A binder for this site has to solve two chemical problems at once. The target, a polyhydroxyalkanoic acid system family protein from Gammaproteobacteria, presents a loop of greasy side chains next to helices bearing charged ones. Covering the greasy groups releases ordered water, whereas covering a charge is costly unless a suitable partner replaces the water it loses.

Target sequence: MSRIYIQRDHDLDAKTLQQRAENLASQLRSEFGGDYRWEGNTVHYHYSGGIDARLTLQKDDILVDVKLGVLMLMAKKPLERKIHKYLDKHLA

Starting minibinder, 85 residues: SDPEDLELVIAELKKLVKKGDEEMLKVAIYNTMKGLKYEKEILEEVVKETGSKKTKKKLKRNRKMIKKFSKTAKKLIKELKAINN

Backbone model:
């Protein structure tokens, strides 16, 4: 099991942050399939082909924790870059 | 990415062949090749900019992995289609 872990500071209000996190989960669903749901302050995206992603919203930062199955091992770098780019663009 | 991780991916793809899961096999092959080619592109840019001997070695390894995987993927798709027919 391979893992991507990103902590990113933000200065967004809670509603805006929630919308941005849900939009990222929705983009993953659009790209790979699967689905997402809210679990308190965490949106959990799951794709049976080997992605389990949790985006935890906090007052001053967001935690992104992605676990990758074996079939996704070679896709780790492009996925991690995509997530960093999304956060750079949308958490400011 | 290293050759050990690619062997793990190939072993998992062979399980998909035995299950007859053509859709997941094709998706997994696509995702794997995309990741290998992405890494090739990054390594090529670093070599062009720096001439790093370490990076040239990684790039040679990556190209070998792409060649091996392409060959293996074609074989696995053919094998799965033979099973499903």
């Amino acid at each position: 099991m391979s893992r991507i872990y990103i902590q990113r500071d933000h200065d967004l209000d809670a509603k805006t942050l929630q919308q941005r996190a849900e939009n990222l989960a929705s983009q993953l669903r659009s790209e790979f399939g699967g689905d997402y749901r809210w679990e308190g302050n965490t949106v959990h995206y799951h794709y049976s082909g080997g992605i389990d992603a949790r985006l935890t919203l906090q007052k001053d930062d967001i935690l992104v924790d992605v676990k990758l199955g074996v079939l996704m091992l070679m896709a780790k770098k492009p996925l991690e870059r995509k997530i960093h780019k999304y956060l750079d663009k949308h958490l400011a | 990415s290293d050759p050990e991780d690619l062997e793990l991916v190939i072993a998992e793809l062979k399980k998909l062949v035995k299950k007859g899961d053509e859709e997941m096999l094709k998706v997994a092959i696509y995702n794997t090749m995309k990741g290998l080619k992405y890494e090739k592109e990054i390594l090529e840019e670093v070599v062009k900019e720096t001439g790093s001997k370490k990076t040239k070695k990684k790039l040679k390894r990556n190209r070998k992995m792409i060649k091996k995987f392409s060959k293996t993927a074609k074989k696995l798709i053919k094998e799965l289609k033979a099973i499903n027919n």

All structures here, and the direction of every change in binding, come from computation and have not been checked by measurement.

In the starting model, binder helix 1 lies against target V70, L71, L73 and M74. Helix 2 shares that hydrophobic stretch and continues toward target E31, K77 and R81. Each mutant is built on the best design so far, called the reference, and compared with it. Replacements carry forward only when a mutant becomes the reference.

L8V shortens a helix 1 leucine resting on target L73, and M65Y replaces a helix 3 methionine that grazes target M74. The variant is predicted to bind the target worse. V8 still meets target L73, but Y65 has no lasting partner and binder L13 loses target L71. The shorter valine may cover the patch less well, although the tyrosine could equally be responsible.

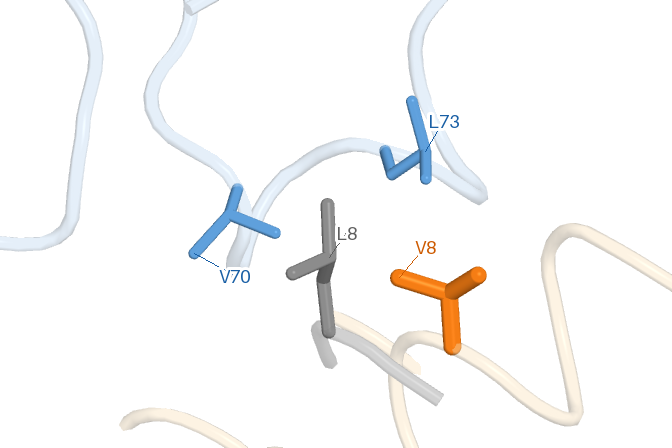
L8V beside target V70 and L73, with the old side chain gray, the new one orange and target residues blue. These views use one predicted model apiece and draw its polar contacts as dashes; the text goes by what most predictions agree on, which may be fewer bonds.

T32L changes a threonine lying on target M74, E39A removes a salt bridge to target K77, and I83K alters a helix 3 position outside the interface. This mutant's computed classification is affinity-reducing. The binder shifts: L32 only brushes target L71, A39 meets target P78, and helix 1 gives up contacts with target L71 and M74. Extra bulk at 32 and the missing charge pair are both plausible causes.

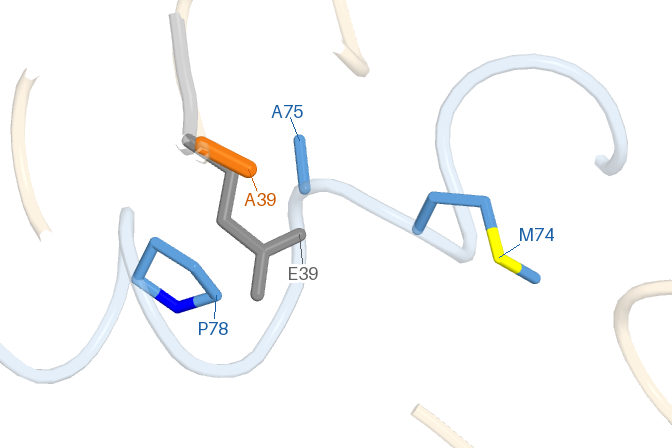
E39A near target M74, A75 and P78, with the old binder laid onto the new pose.

L8F, N31M and T32F enlarge binder residues that sit against target L73, M72 and M74, respectively. The bottom line is much poorer predicted binding. No reliable bound arrangement emerges, so there are no new contacts to read. Crowding at neighboring positions 31 and 32 is a reasonable guess.

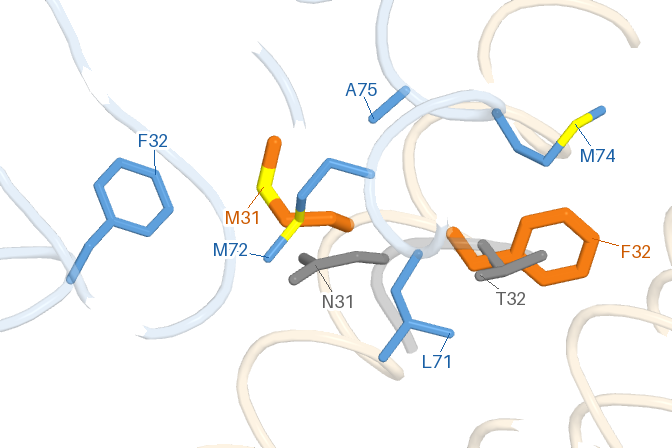
N31M and T32F with target F32, L71, M72, M74 and A75.

D2P replaces an aspartate at the start of helix 1 that skims target M74, and E12M replaces a glutamate lying on target L71. As a result, predicted affinity increases greatly, and this mutant becomes the reference. M12 covers both target V70 and L71. Binder Y30 gains target F32 and a hydrogen bond to the target E31 backbone, while some helix 1 contacts lapse. Proline often suits a helix's first turn and methionine suits a greasy loop, but this pair cannot separate their contributions.

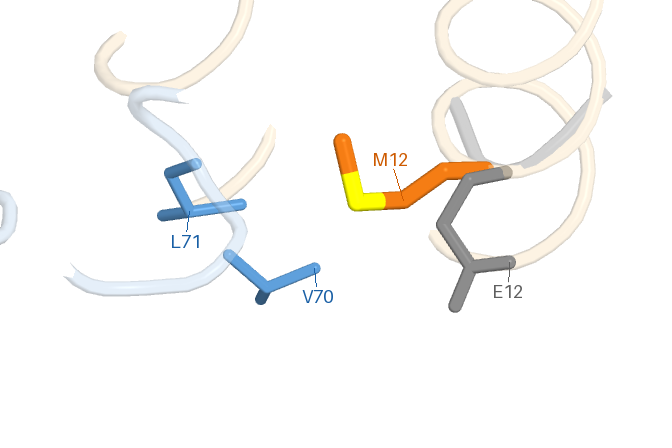
E12M beside target V70 and L71, with the old binder laid onto the new pose.

M12E restores glutamate where methionine covers target V70 and L71. Y38L removes a tyrosine that hydrogen-bonds to target E31 and touches target F32 and K82, and K56A changes a lysine without a target partner. Following these replacements, the target is expected to be bound far worse than by the reference. E12 hardly reaches target L71, and L38 lies against target P78 and K82. Leucine offers the nearby charges no polar partner, which may explain part of the loss.

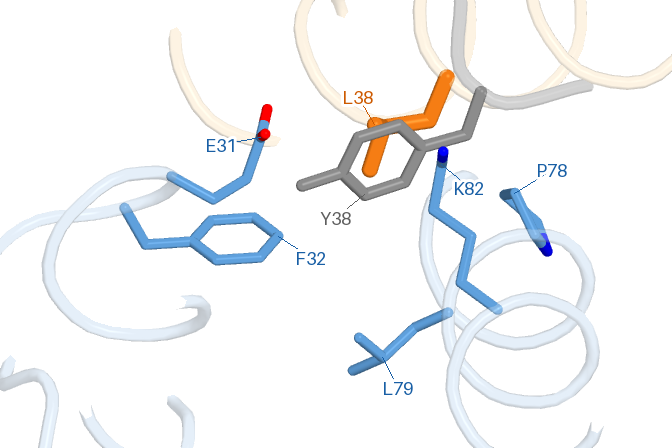
Y38L among target E31, F32, P78, L79 and K82.

M12E, at the target V70 and L71 contact, now comes with Y38E, replacing the same hydrogen-bonding tyrosine, and I42Y, replacing an isoleucine on target P78 and R81. The prediction flags this mutant as probably tighter, and it becomes the reference, retaining P2. E38 forms a salt bridge with target K82 and touches target P78, Y42 lies along target R81, and E12 rests on target L71. Binder L6, L13 and A28 also settle onto the hydrophobic stretch. The new charge pair may outweigh repulsion from nearby target E31, and aromatic rings sit well against arginine, though neither effect is isolated.

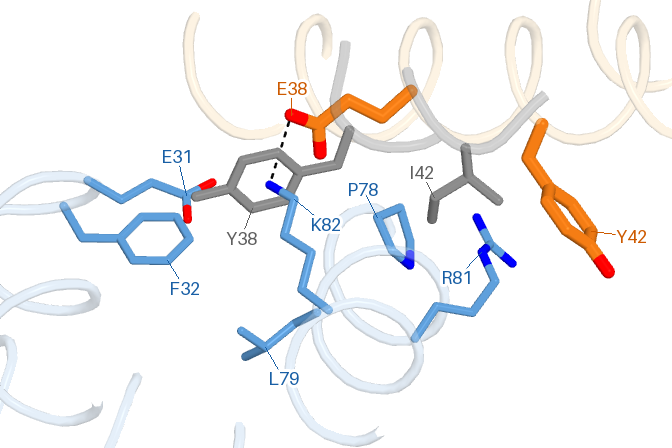
Y38E and I42Y with target E31, P78, R81 and K82.

V27L enlarges a valine just reaching target Y47, T32S trims the threonine on target M74, and K34R swaps the lysine paired with target E31. The variant is predicted to bind about equally, so the reference stays. L27 leans on target Y47, S32 keeps target M74, and R34 keeps the salt bridge. Preserving small size at 32 and positive charge at 34 seems to preserve the interface.

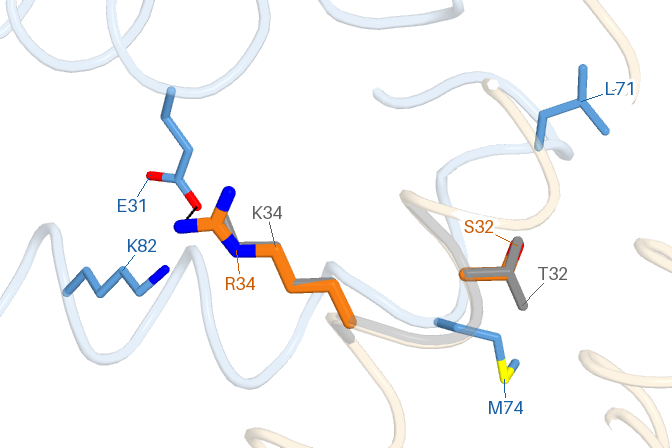
K34R and T32S with target E31, L71, M74 and K82.

L8E and L36R put charges in place of leucines touching target L73 and M74, respectively. The mutant is computed to be affinity-reducing. E8 makes only glancing contact with target V70 and L73, while R36 stays on target M74 and hydrogen-bonds to its backbone. That bond probably cannot repay the cost of bringing charges to a nonpolar surface.

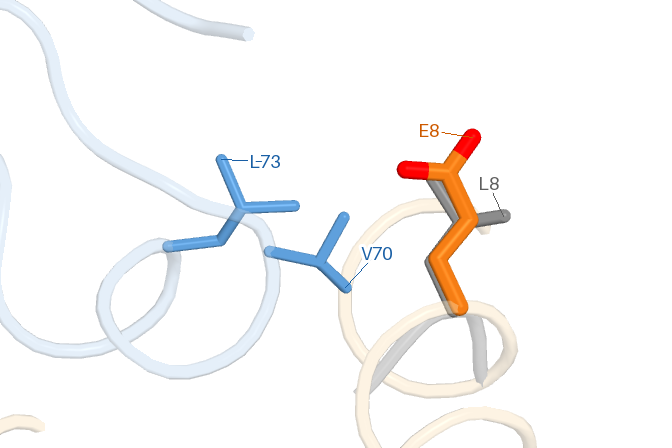
L8E beside target V70 and L73.

E12Y replaces the glutamate on target L71, V27W the valine near target Y47, and G35I a glycine that skims target M74, A75 and P78. The modelled bottom line is far poorer binding. Y12 and W27 both reach target L71, and I35 presses on target M72, M74 and A75. However, binder N31 loses target M72 and its hydrogen bond to target Y47, bonding to the target L71 backbone instead. The added bulk may displace helix 2, so new contacts need not mean a better fit.

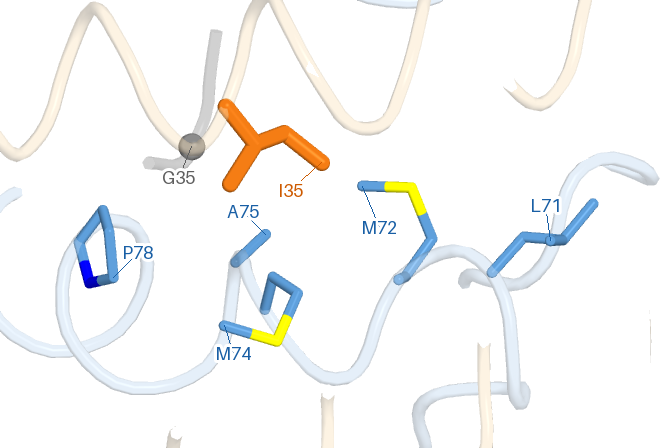
G35I among target L71, M72, M74, A75 and P78.

A28K lengthens an alanine resting on target L71, G35S adds a side chain near target A75, and E39T removes a glutamate that touches target K77 and pairs with target R81. As a result, computed affinity decreases sharply. The model cannot place the binder with confidence. A lysine forced against leucine, crowding at 35 and a lost salt bridge could each contribute.

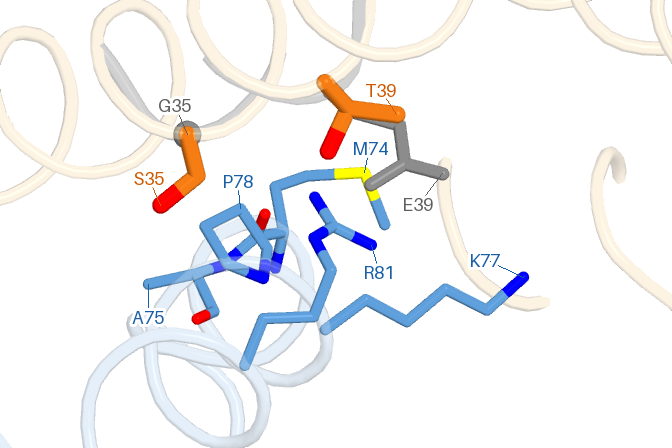
E39T and G35S near target M74, A75, K77, P78 and R81, with the variant laid onto the earlier design's pose.

L8M changes the leucine on target L73, V9M a valine loosely touching target V70, L71 and L73, and Y42R the tyrosine on target R81. Following these replacements, the target is expected to be bound much more weakly than by the reference. M9 reaches target L71 and M74, but M8 slips off target L73, and R42 puts a positive charge beside target R81. Repulsion and the uncovered leucine are likely penalties.

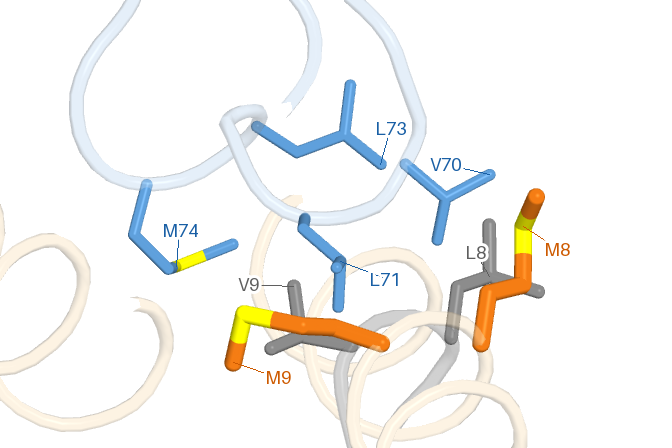
V9M and L8M with target V70, L71, L73 and M74.

V9W enlarges that same valine, N31Y replaces the asparagine contacting target Y47 and M72, and Y42F removes the hydroxyl from the ring on target R81. The prediction flags this mutant as far looser than the reference. It has no trustworthy docked structure. The large rings at 9 and 31 seem likelier obstacles than the modest change at 42, though that is only an inference.

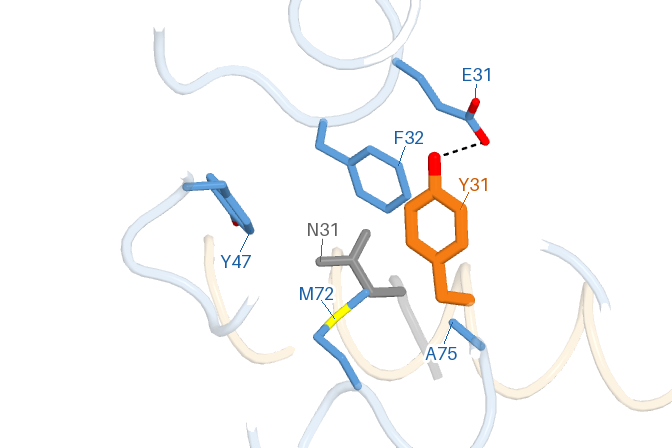
N31Y among target E31, F32, Y47, M72 and A75.

L6P replaces a leucine on target M74, E12Y the glutamate on target L71, and L16I a leucine at the fringe of target L71. This variant is predicted to bind far worse. Y12 covers target V70 and L71, but P6 scarcely meets target M74, I16 falls out of contact, and binder D5 and L13 lose their partners. Proline lacks a backbone amide hydrogen, so beyond the first turn it may distort helix 1.

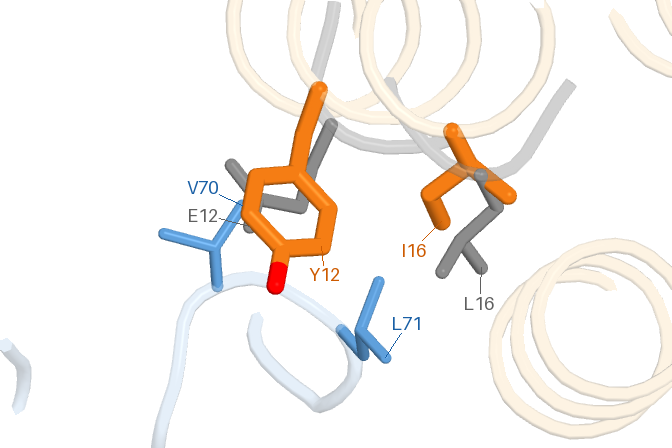
E12Y and L16I beside target V70 and L71.

D5T changes an aspartate on target L73, while V27W and G35F put rings at positions lightly touching target Y47 and target M74, A75 and P78, respectively. The computed classification is strongly affinity-reducing. T5 adds target M74, W27 spreads over target Y47, G49 and M72, and F35 reaches as far as target F32. Yet binder N31 again loses its bond to target Y47, and binder L13 loses target L71, suggesting that the rings prop the surfaces apart.

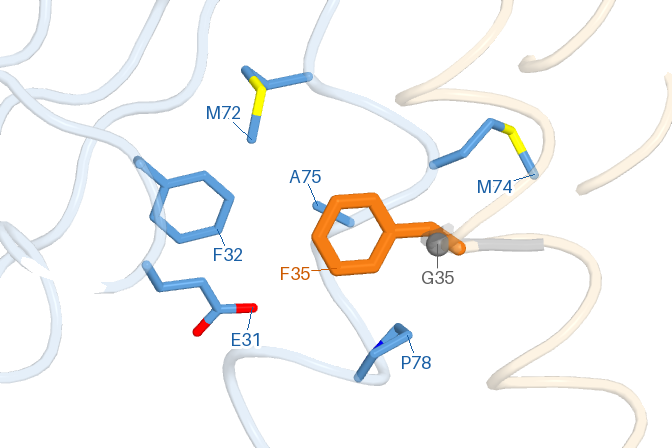
G35F among target F32, M72, M74, A75 and P78.

D5E and L8Y enlarge two binder residues that both touch target L73. The bottom line is that predicted binding is essentially unaffected, and the reference stays. Both new side chains keep that contact. This edge of the interface apparently has room to spare, and a tyrosine ring can supply nonpolar surface much as leucine does.

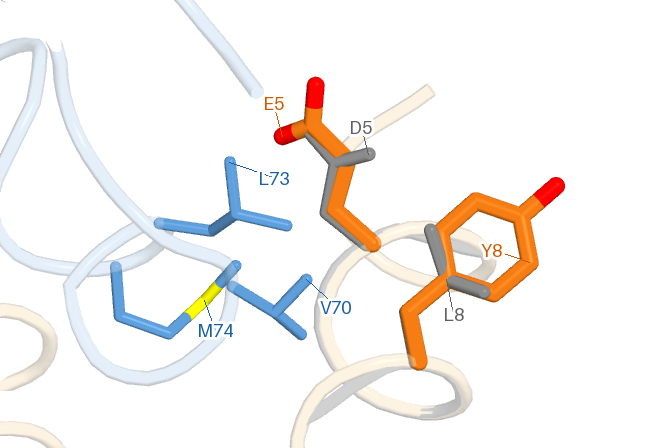
D5E and L8Y with target V70, L73 and M74.

E38S removes the partner of target K82, E39D shortens the partner of target R81, and Y42E replaces the ring lying on that arginine. As a result, modelled affinity decreases. S38 retains only target P78, and D39 keeps its salt bridge but leaves target K77. E42 touches target R81 without forming a charge pair. Moving an acid from 38 to 42 evidently does not preserve the pairing, and losing the ring may add to the cost.

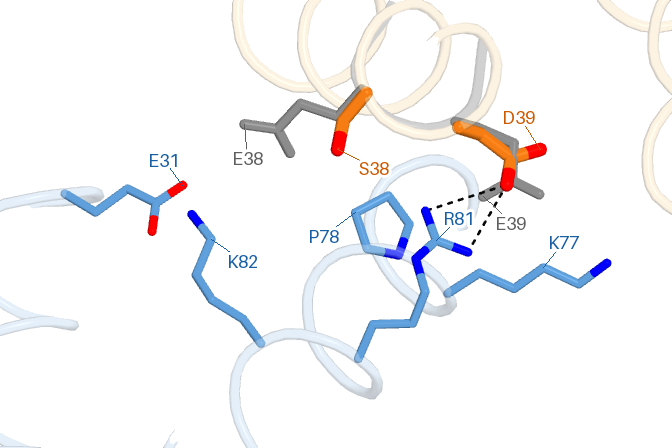
E38S and E39D with target E31, K77, P78, R81 and K82.

K34D reverses the charge paired with target E31, and G35L replaces the glycine close to target M74, A75 and P78. Following this pair, the target is expected to be bound far worse than by the reference. D34 has no stable partner, L35 presses on target M74 and A75, and binder E39 leaves target K77. The broken salt bridge and bulk at 35 could both be responsible.

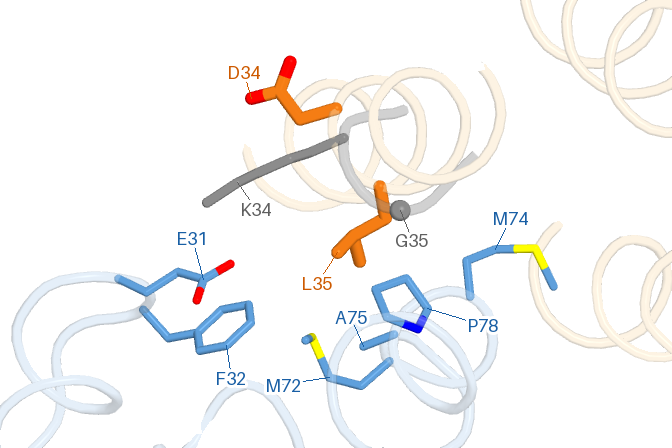
G35L and K34D with target E31, F32, M74, A75 and P78.

L13Y replaces a leucine on target L71, T32I the threonine on target M74, and G35M the glycine beside target A75. The prediction flags this mutant as much looser than the reference. No dependable binding arrangement is found, so contacts cannot explain the result, but it agrees with the other mutants that enlarge 32 or 35.

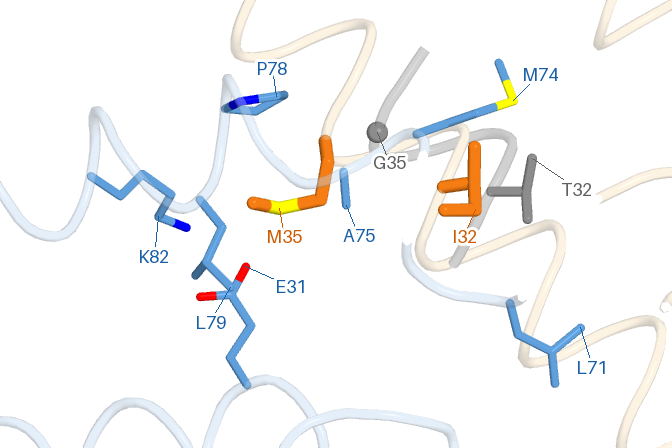
G35M and T32I with target L71, M74, A75 and P78.

The best design overall carries D2P, Y38E and I42Y, with position 12 back at glutamate. It is predicted to bind far better than the start, and its interface is modelled with confidence.

Final sequence: SPPEDLELVIAELKKLVKKGDEEMLKVAIYNTMKGLKEEKEYLEEVVKETGSKKTKKKLKRNRKMIKKFSKTAKKLIKELKAINN

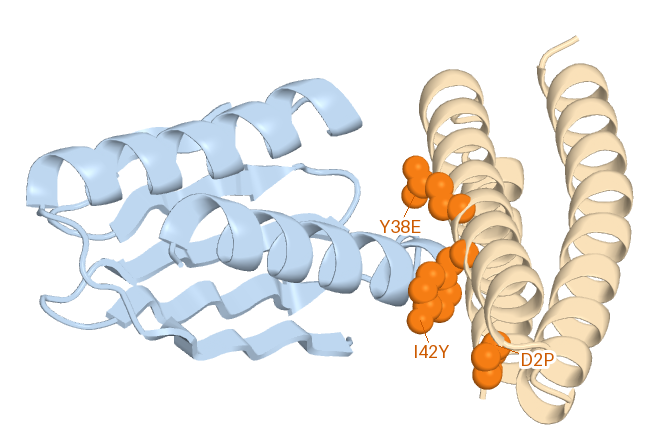
The whole final complex, with the target pale blue, the binder pale orange and side chains that differ from the start as orange spheres.

The predictions favor a binder that covers the target's stretch from V70 to M74 with nonpolar surface, supplied here by L6, L8, L13, A28 and L36, along with the carbon portions of D5 and E12. Tyrosine appears acceptable at 8. In the middle of helix 2 they favor compact residues: asparagine at 31 to hydrogen-bond with target Y47, threonine or serine at 32, and glycine at 35. Toward the target's helices they favor matched charges, with lysine or arginine at 34 for target E31, glutamate at 38 for target K82, and glutamate at 39 plus tyrosine at 42 for target R81.

Because every mutant combines replacements, these preferences are inferences from the pattern. That pattern argues against charges at binder positions 8, 28 and 36, proline within the body of helix 1, an acid at 34 and a base at 42. Most consistently, it argues against added bulk at 31, 32 and 35, even where a larger side chain would touch more of the target.